# Single replacements in a minibinder against a CGNR zinc finger protein

The target is a zinc finger CGNR domain-containing protein from Actinomycetota.

Target sequence: MQLSSVTQSEIRVTLELAFQLANRATDDTLDIRQTLLDDGFSRAATASSASIHRVGRRLAQLTPLLRELHAMTTLDAAARINEELTELPIAPAIVEHDGVPAHIHWTPNTATFDDQVITDIVIALAQEVCEHGTARFGRCDAEGCDDLFYDATRNRSRRFCDDPRCASRTHTADHRARRKAGAP

Starting binder: QTVEEIKREFREEFEKNKNTMDIVEFFKIFFSLLARLLESGNATEEDLASFVALFPVLYKELKAIQKRQ

The two are predicted to dock like this:
């Protein structure tokens, strides 16, 4: 497997994780450790509870930026991401773990787990903005929903978050509006 | 295009712009060259590791330049 394919795939996965956590930022029932494990952050298995809580707090601090990205120009997004990058312990190397193909680690082995997670997210944002600007950042079109999503469709045609009820409610409302508009 | 040609391009772009570039522009150059290396279809894991190893060398210098300003 080429490293570029892994980083391209990891960008999408990482950004989807970031938006999932941002969408659930106020949900006290969210299992942050399990969410990180499910998305490939294997160090979450042995991370301290304190580190997991720091991930949660730092994502909450990053959430205002994540919520604004879809409405920013590329230049404004890049400037905000530059501010975040300045504070991060960036020192990439190619690593290979047992059973995991060679890939880029952006933080040194001595970095805390929360530094690793936040750095990976901000670098994924930087790479996405460099390649596609803010065009793939979306907000759900459903009334009453403010969930964020990453739109990887070719035509950037995605309208809704992952909750199928958002699409269903909107299609039902659209159908009613067409019938009402057509009535004499 | 060989990894050595792409590494030379990274060094040249950095030397040309290092006094004025910010961190996002540094990343833009890095990711652009990484994508080109990988689109060649010929890069080995050793080539990728060699290219990525150049990042911390140049990044350390970039951060040092920015602290002087």

All structures and changes in binding described here are computed, not measured.

## 1. F31→S

We begin with the starting binder as the working design. Its F31, in helix 2, rests against the target's W106 and Q127, and this step exchanges the ring for a small polar serine.

Against the target, the F31→S form is predicted to perform worse than the working design, so F31 stays. No reliable placement of the binder emerges, which leaves no new contacts to read. Presumably serine is too short to cover the tryptophan as the phenyl ring does.

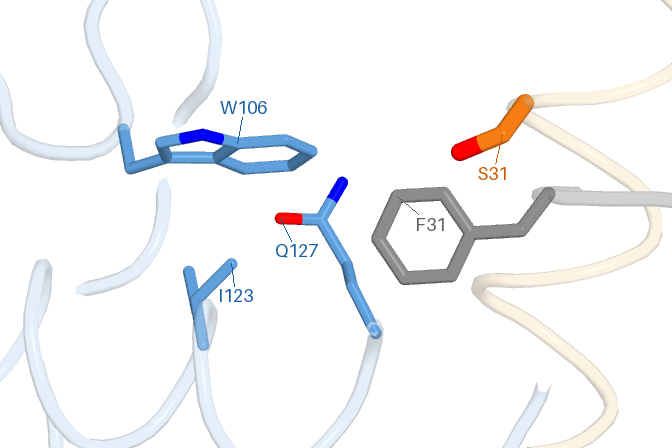
F31→S near the target's W106, I123 and Q127, with the old side chain in gray, the new one in orange and target residues in blue. Each close-up shows one of several predicted models, with close polar atoms joined by dashes; some don't hold up in repeat predictions, and the text doesn't count them.

## 2. V52→A

The binder's V52, in helix 3, sits against the target's P92 and the strand residues A93, I94 and I104. Alanine takes away both of its methyl branches.

With V52→A, predicted binding gets worse, and we keep the valine. The variant has no dependable docked structure, but the likely cost is a gap in a closely packed nonpolar patch.

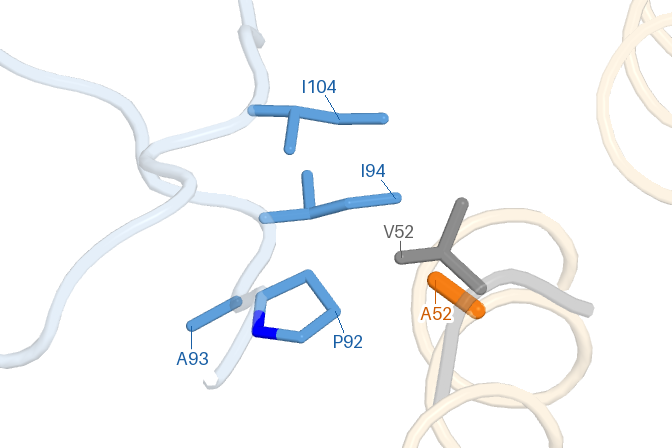
V52→A with the target's P92, A93, I94 and I104.

## 3. F31→A

Back at the binder's F31, the ring lying on the target's W106 and Q127 now gives way to alanine, which is small and nonpolar.

Carrying F31→A, the binder is predicted to be much weaker than the working design, and the replacement is dropped. Again the docking is too uncertain to interpret. Since serine and alanine both lose ground, the shared problem is probably the missing ring, though nothing here explains why alanine fares worse.

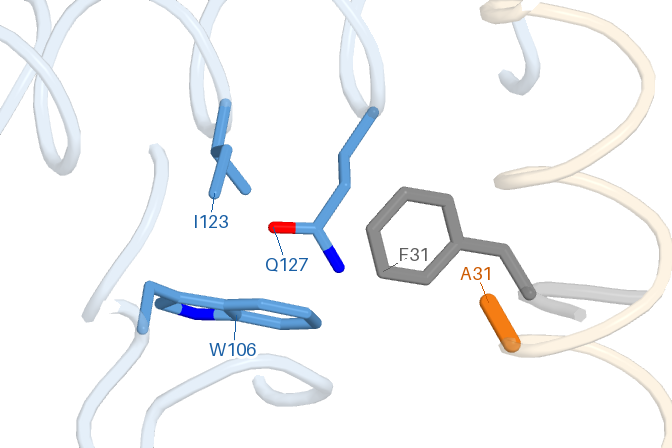
F31→A beside the target's W106, I123 and Q127.

## 4. G41→K

G41 lies in the binder's loop between helices 2 and 3 and has no persistent contact with the target. Lysine adds a long, positively charged side chain.

Per the model, G41→K probably leaves recognition of the target intact, and the working design is unchanged. The lysine finds no lasting partner either, so it likely just extends into solvent.

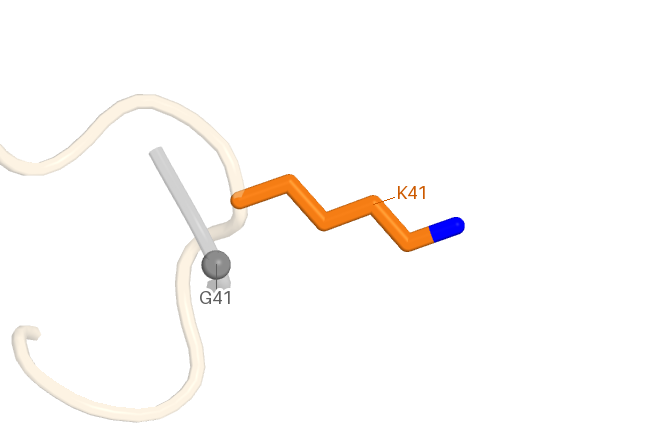
G41→K, with the old binder laid onto the new pose and no target residue near enough to draw.

## 5. F27→Y

The binder's F27, in helix 2, nestles among the target's L85, I90, W106 and I123. Tyrosine keeps the ring and adds a hydroxyl at its tip.

Predicted binding strength for the F27→Y variant is far lower than for the working design, so F27 remains. The complex cannot be modelled with confidence. My inference is that this greasy pocket has little room for a hydroxyl and no convenient partner to repay the cost of stripping away its water.

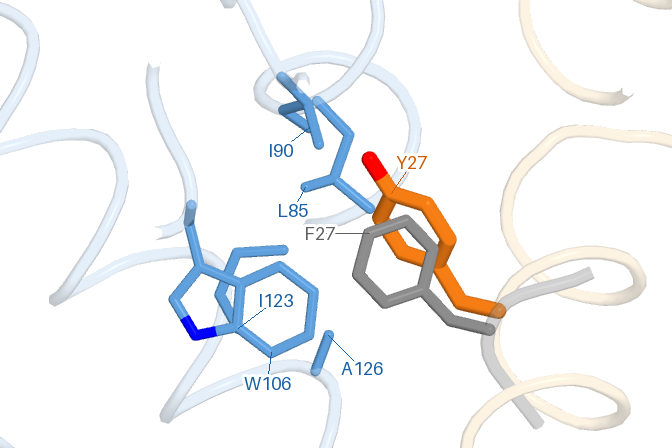
F27→Y among the target's L85, I90, W106, I123 and A126.

## 6. K28→N

Next along helix 2, the binder's K28 leans on C130 in a target helix. Asparagine is shorter, neutral and still polar.

The K28→N form is predicted to perform far better against the target, and it becomes the working design. N28 touches the same C130 and picks up no new partner, so the contacts do not explain the gain. A compact amide may simply be easier to accommodate at this edge than a long, charged lysine.

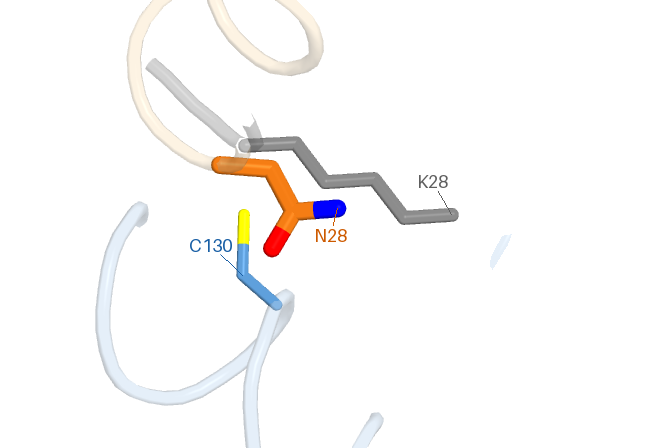
K28→N next to the target's C130.

## 7. L34→M

The binder's L34, also in helix 2, only grazes the target's L3 and I104. Methionine offers similar bulk in a longer, more flexible chain.

When it comes to L34→M, computed binding stays about where it was, and we carry on with leucine. M34 does settle against the target's I104, but this small addition at the margin apparently counts for little.

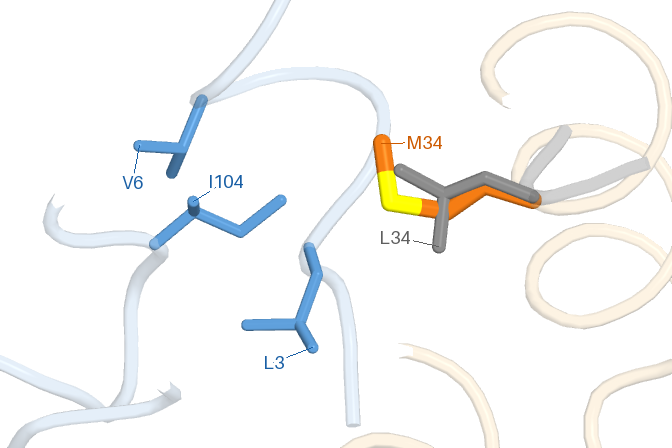
L34→M with the target's L3, V6 and I104.

## 8. K63→R

Toward the end of helix 3, the binder's K63 donates a hydrogen bond to the backbone of the target's T86. Arginine presents the same charge on a broader group.

Carrying K63→R, the binder is expected to be much the same as the working design, which keeps its lysine. R63 preserves the hydrogen bond and also lies against T86. Either long donor seems able to do this job.

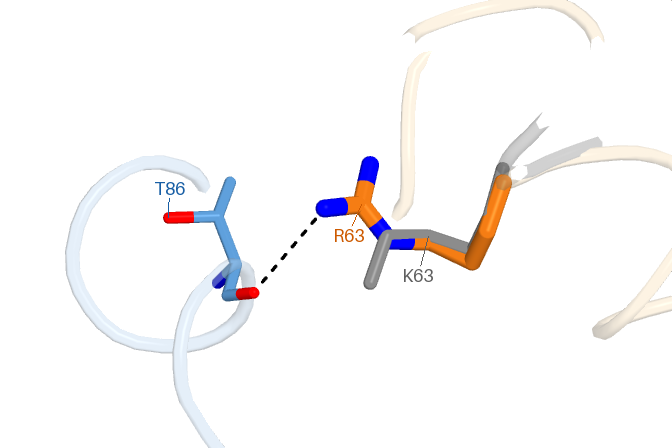
K63→R at the target's T86.

## 9. L48→M

L48, early in the binder's helix 3, contacts M1 and L3 at the start of the target chain. This step swaps its branched side chain for unbranched methionine.

Per the model, L48→M severely impairs recognition of the target, and it is set aside. M48 still reaches M1 and touches I94, but it lets go of L3. Leucine's branched shape probably suits L3 better, so hydrophobicity alone may not be enough here.

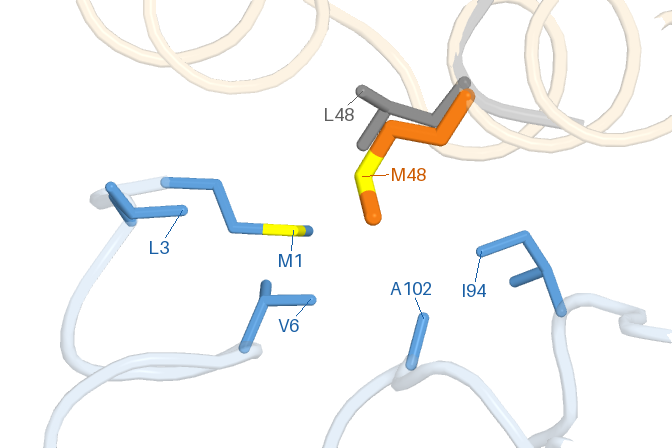
L48→M among the target's M1, L3, V6, I94 and A102.

## 10. D22→E

The binder's D22 sits in the loop just before helix 2, against the target's N82. Glutamate retains the negative charge and adds a methylene.

Binding strength for the D22→E variant is predicted to be lower, so D22 stays. E22 actually forms a hydrogen bond to N82, and the contacts therefore give no clear reason for the loss. Aspartate is good at capping the start of a helix, and the longer glutamate may do less to steady the binder there.

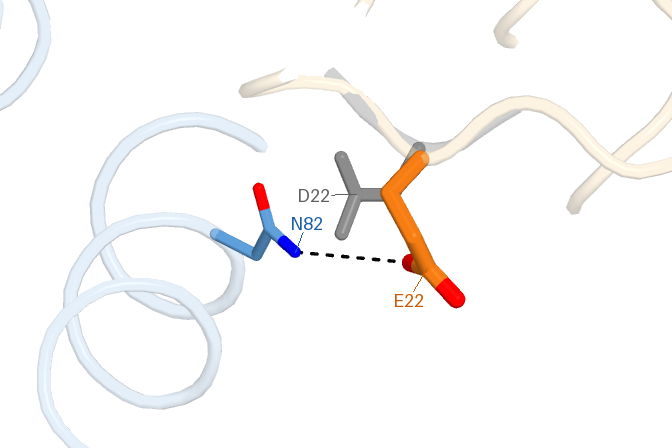
D22→E beside the target's N82.

## 11. D22→K

The same binder aspartate, lying against the target's N82, is now replaced by lysine, which both lengthens the side chain and reverses its charge.

The D22→K form is predicted to perform far worse than the working design and is discarded. K22 hardly reaches N82. Both replacements fit the idea that a short capping residue is preferred, and lysine may pay extra for placing positive charge at the positive end of the helix dipole.

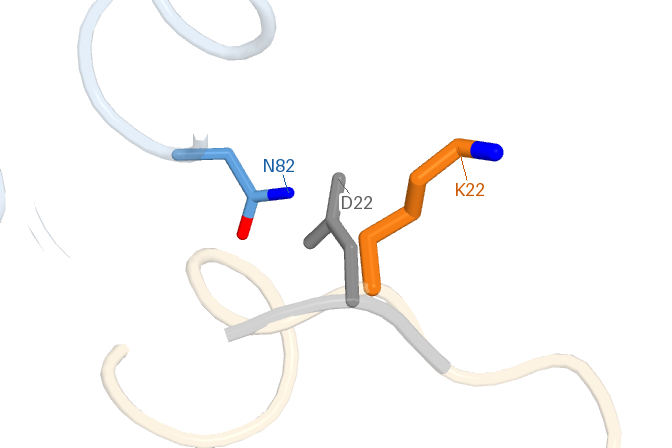
D22→K beside the target's N82.

## 12. V24→L

Near the start of helix 2, the binder's V24 meets A78, I81 and N82 on one target helix. Leucine is also nonpolar but reaches farther.

With V24→L, predicted binding gets better, and L24 joins N28 in the working design. The leucine keeps A78, gives up I81 and extends to the target's A126 and C130. Its backbone hydrogen-bonds to N82, while the corresponding bond from the binder's I23 is lost. The benefit probably comes from bridging two target helices with one side chain.

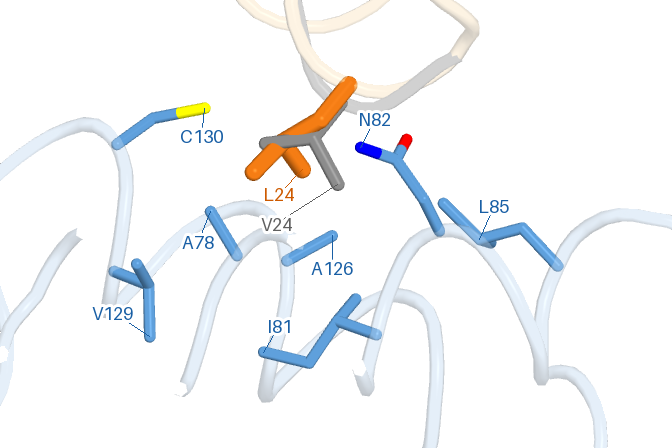
V24→L among the target's A78, I81, N82, L85, A126, V129 and C130.

## 13. L38→E

L38, late in the binder's helix 2, lies against the target's L3 and S4. Glutamate puts an acid in place of this nonpolar group.

Carrying L38→E, the binder is predicted to be about as strong as the working design, so L38 is retained. E38 contacts the target's Q2, L3 and S4, hydrogen-bonding to the backbone of L3 and S4 and to the S4 side chain, while its own backbone bonds to Q2. Elsewhere, the binder's I23 regains its bond to N82 and its L48 loses touch with I94. The new polar contacts may only just repay the desolvation of a carboxylate.

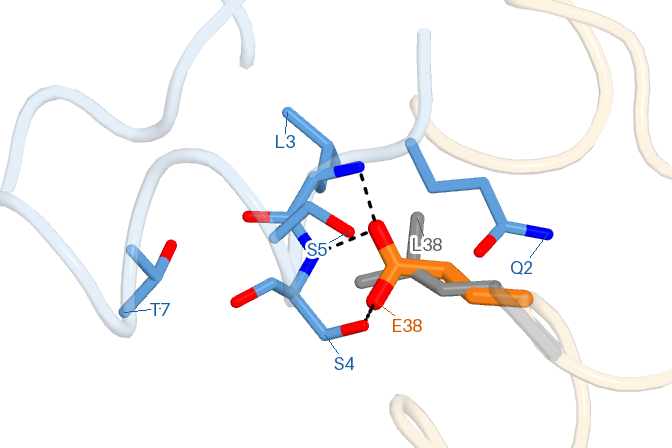
L38→E with the target's Q2, L3, S4, S5 and T7.

## 14. F55→W

The binder's F55, in helix 3, covers the target's I90, P92 and W106. Tryptophan enlarges the aromatic surface.

Per the model, F55→W probably impairs recognition of the target, and we keep F55. W55 holds on to I90 and P92 but loses W106. The binder's F27 trades L85 and I90 for A126 and Q127, and its A49 leaves I94, although the bond from I23 to N82 returns. The larger ring appears to crowd a core that was already well fitted.

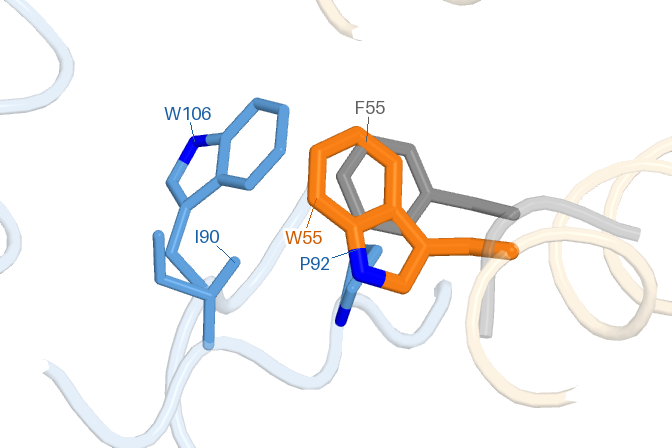
F55→W with the target's I90, P92 and W106.

## 15. F27→Y

Tyrosine is tried at position 27 again, now in a binder carrying L24 and N28. The phenylalanine still sits among the target's L85, I90, W106 and I123.

Predicted binding strength for this F27→Y variant is far below that of the working design, and F27 stays. This time there is a structure to inspect: Y27 touches L85 and I123 but has left I90 and W106. The binder's L38, V52 and F55 also lose the target's S4, I104 and W106, respectively. This supports the idea that the hydroxyl fits the pocket poorly and unseats the surrounding interface.

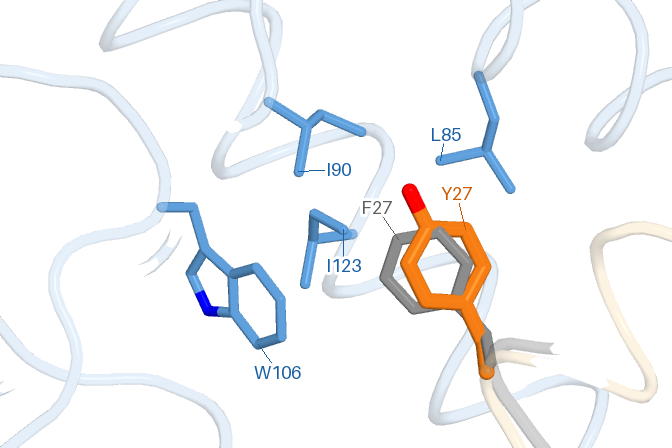
F27→Y among the target's L85, I90, W106 and I123.

## 16. A49→S

A49, in the binder's helix 3, touches the target's strand at I94. Serine adds a hydroxyl with little extra bulk.

The A49→S form is predicted to perform on a par with the working design, which keeps alanine. S49 makes the same contact with I94, suggesting that this position is exposed enough to tolerate a small polar group.

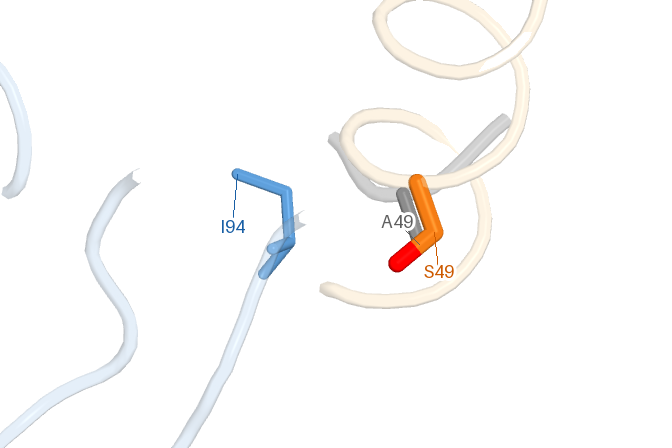
A49→S next to the target's I94.

## 17. V52→Y

We return to the binder's V52, seated on the target's P92, A93, I94 and I104, and substitute a large aromatic tyrosine.

With V52→Y, computed binding gets much worse, so valine stays. The binder shifts on the target, and Y52 abandons P92 and A93 to lie on I94, A102, H103 and I104. The binder's E45, F55 and Y59 pick up P101, I104 and P92, respectively, and E45 moves away from the like-charged E96. However, its F30 and F31 both come off W106. Taken with alanine, this suggests a site sized for something close to valine.

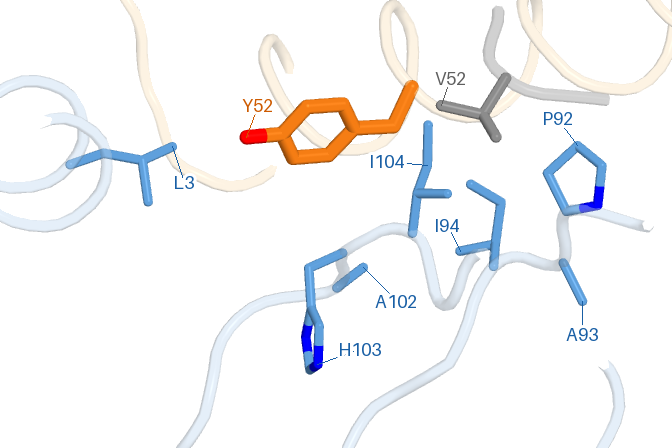
V52→Y with the target's L3, P92, A93, I94, A102, H103 and I104.

## 18. P56→N

P56 lies within the binder's helix 3, against P92 in a target loop. Asparagine supplies a side-chain amide and the backbone NH that proline lacks.

Carrying P56→N, the binder is predicted to be stronger, and the replacement enters the working design. N56 contacts the target's A91 and P92 and hydrogen-bonds to the P92 backbone. Elsewhere, the binder's I23 recovers its bond to N82 and L24 gains L85, while D22 loses a hydrogen bond to N82. The gain plausibly comes from satisfying an exposed backbone carbonyl, perhaps helped by removing a proline from the helix.

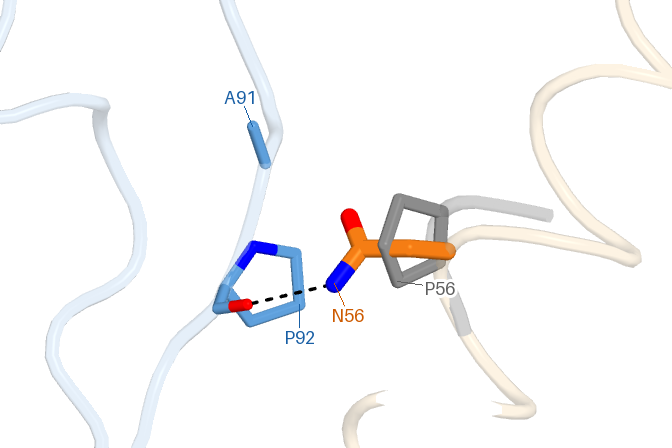
P56→N with the target's A91 and P92.

## What this target wants from a binder

The best design carries V24→L + K28→N + P56→N. It is predicted to bind far better than the starting binder, with a confidently modelled interface.

Final binder: QTVEEIKREFREEFEKNKNTMDILEFFNIFFSLLARLLESGNATEEDLASFVALFNVLYKELKAIQKRQ

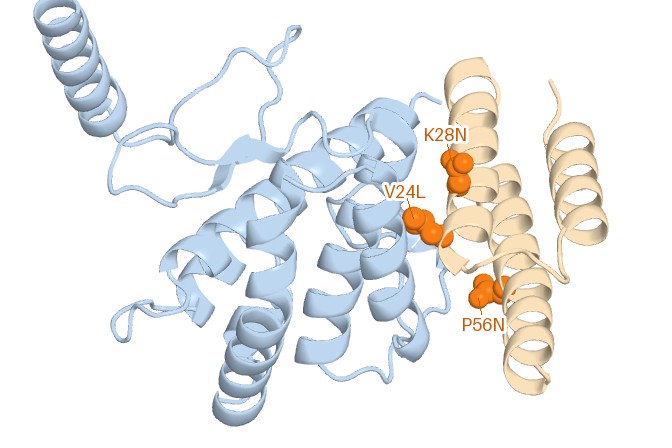
The final complex, with the target in pale blue, the binder in pale orange and the side chains that differ from the start as orange spheres.

The predictions favor a closely fitted nonpolar core. The binder's F27, F31 and F55 gather around the target's W106, joined by the untested F30, and phenylalanine is preferred at each one tried. Farther along, binder position 52 favors valine against the target's P92, A93, I94 and I104, and position 48 favors leucine against L3. Binder position 24 benefits from leucine's reach between the target's A78 and A126.

Around that core, the predictions favor short polar side chains on the binder: D22 by the target's N82, N28 by C130, and N56 bonding to the P92 backbone. Lysine or arginine serves at binder position 63, and positions 34, 38, 41 and 49 tolerate the replacements tried without clear benefit.

The predictions argue against a hydroxyl on the ring at binder position 27, a small residue at 31, a larger ring at 55, methionine at 48, marked size changes at 52, and longer or positive side chains at 22. They also caution against judging a replacement by its new hydrogen bonds alone, since E22 and E38 both make them with no predicted gain.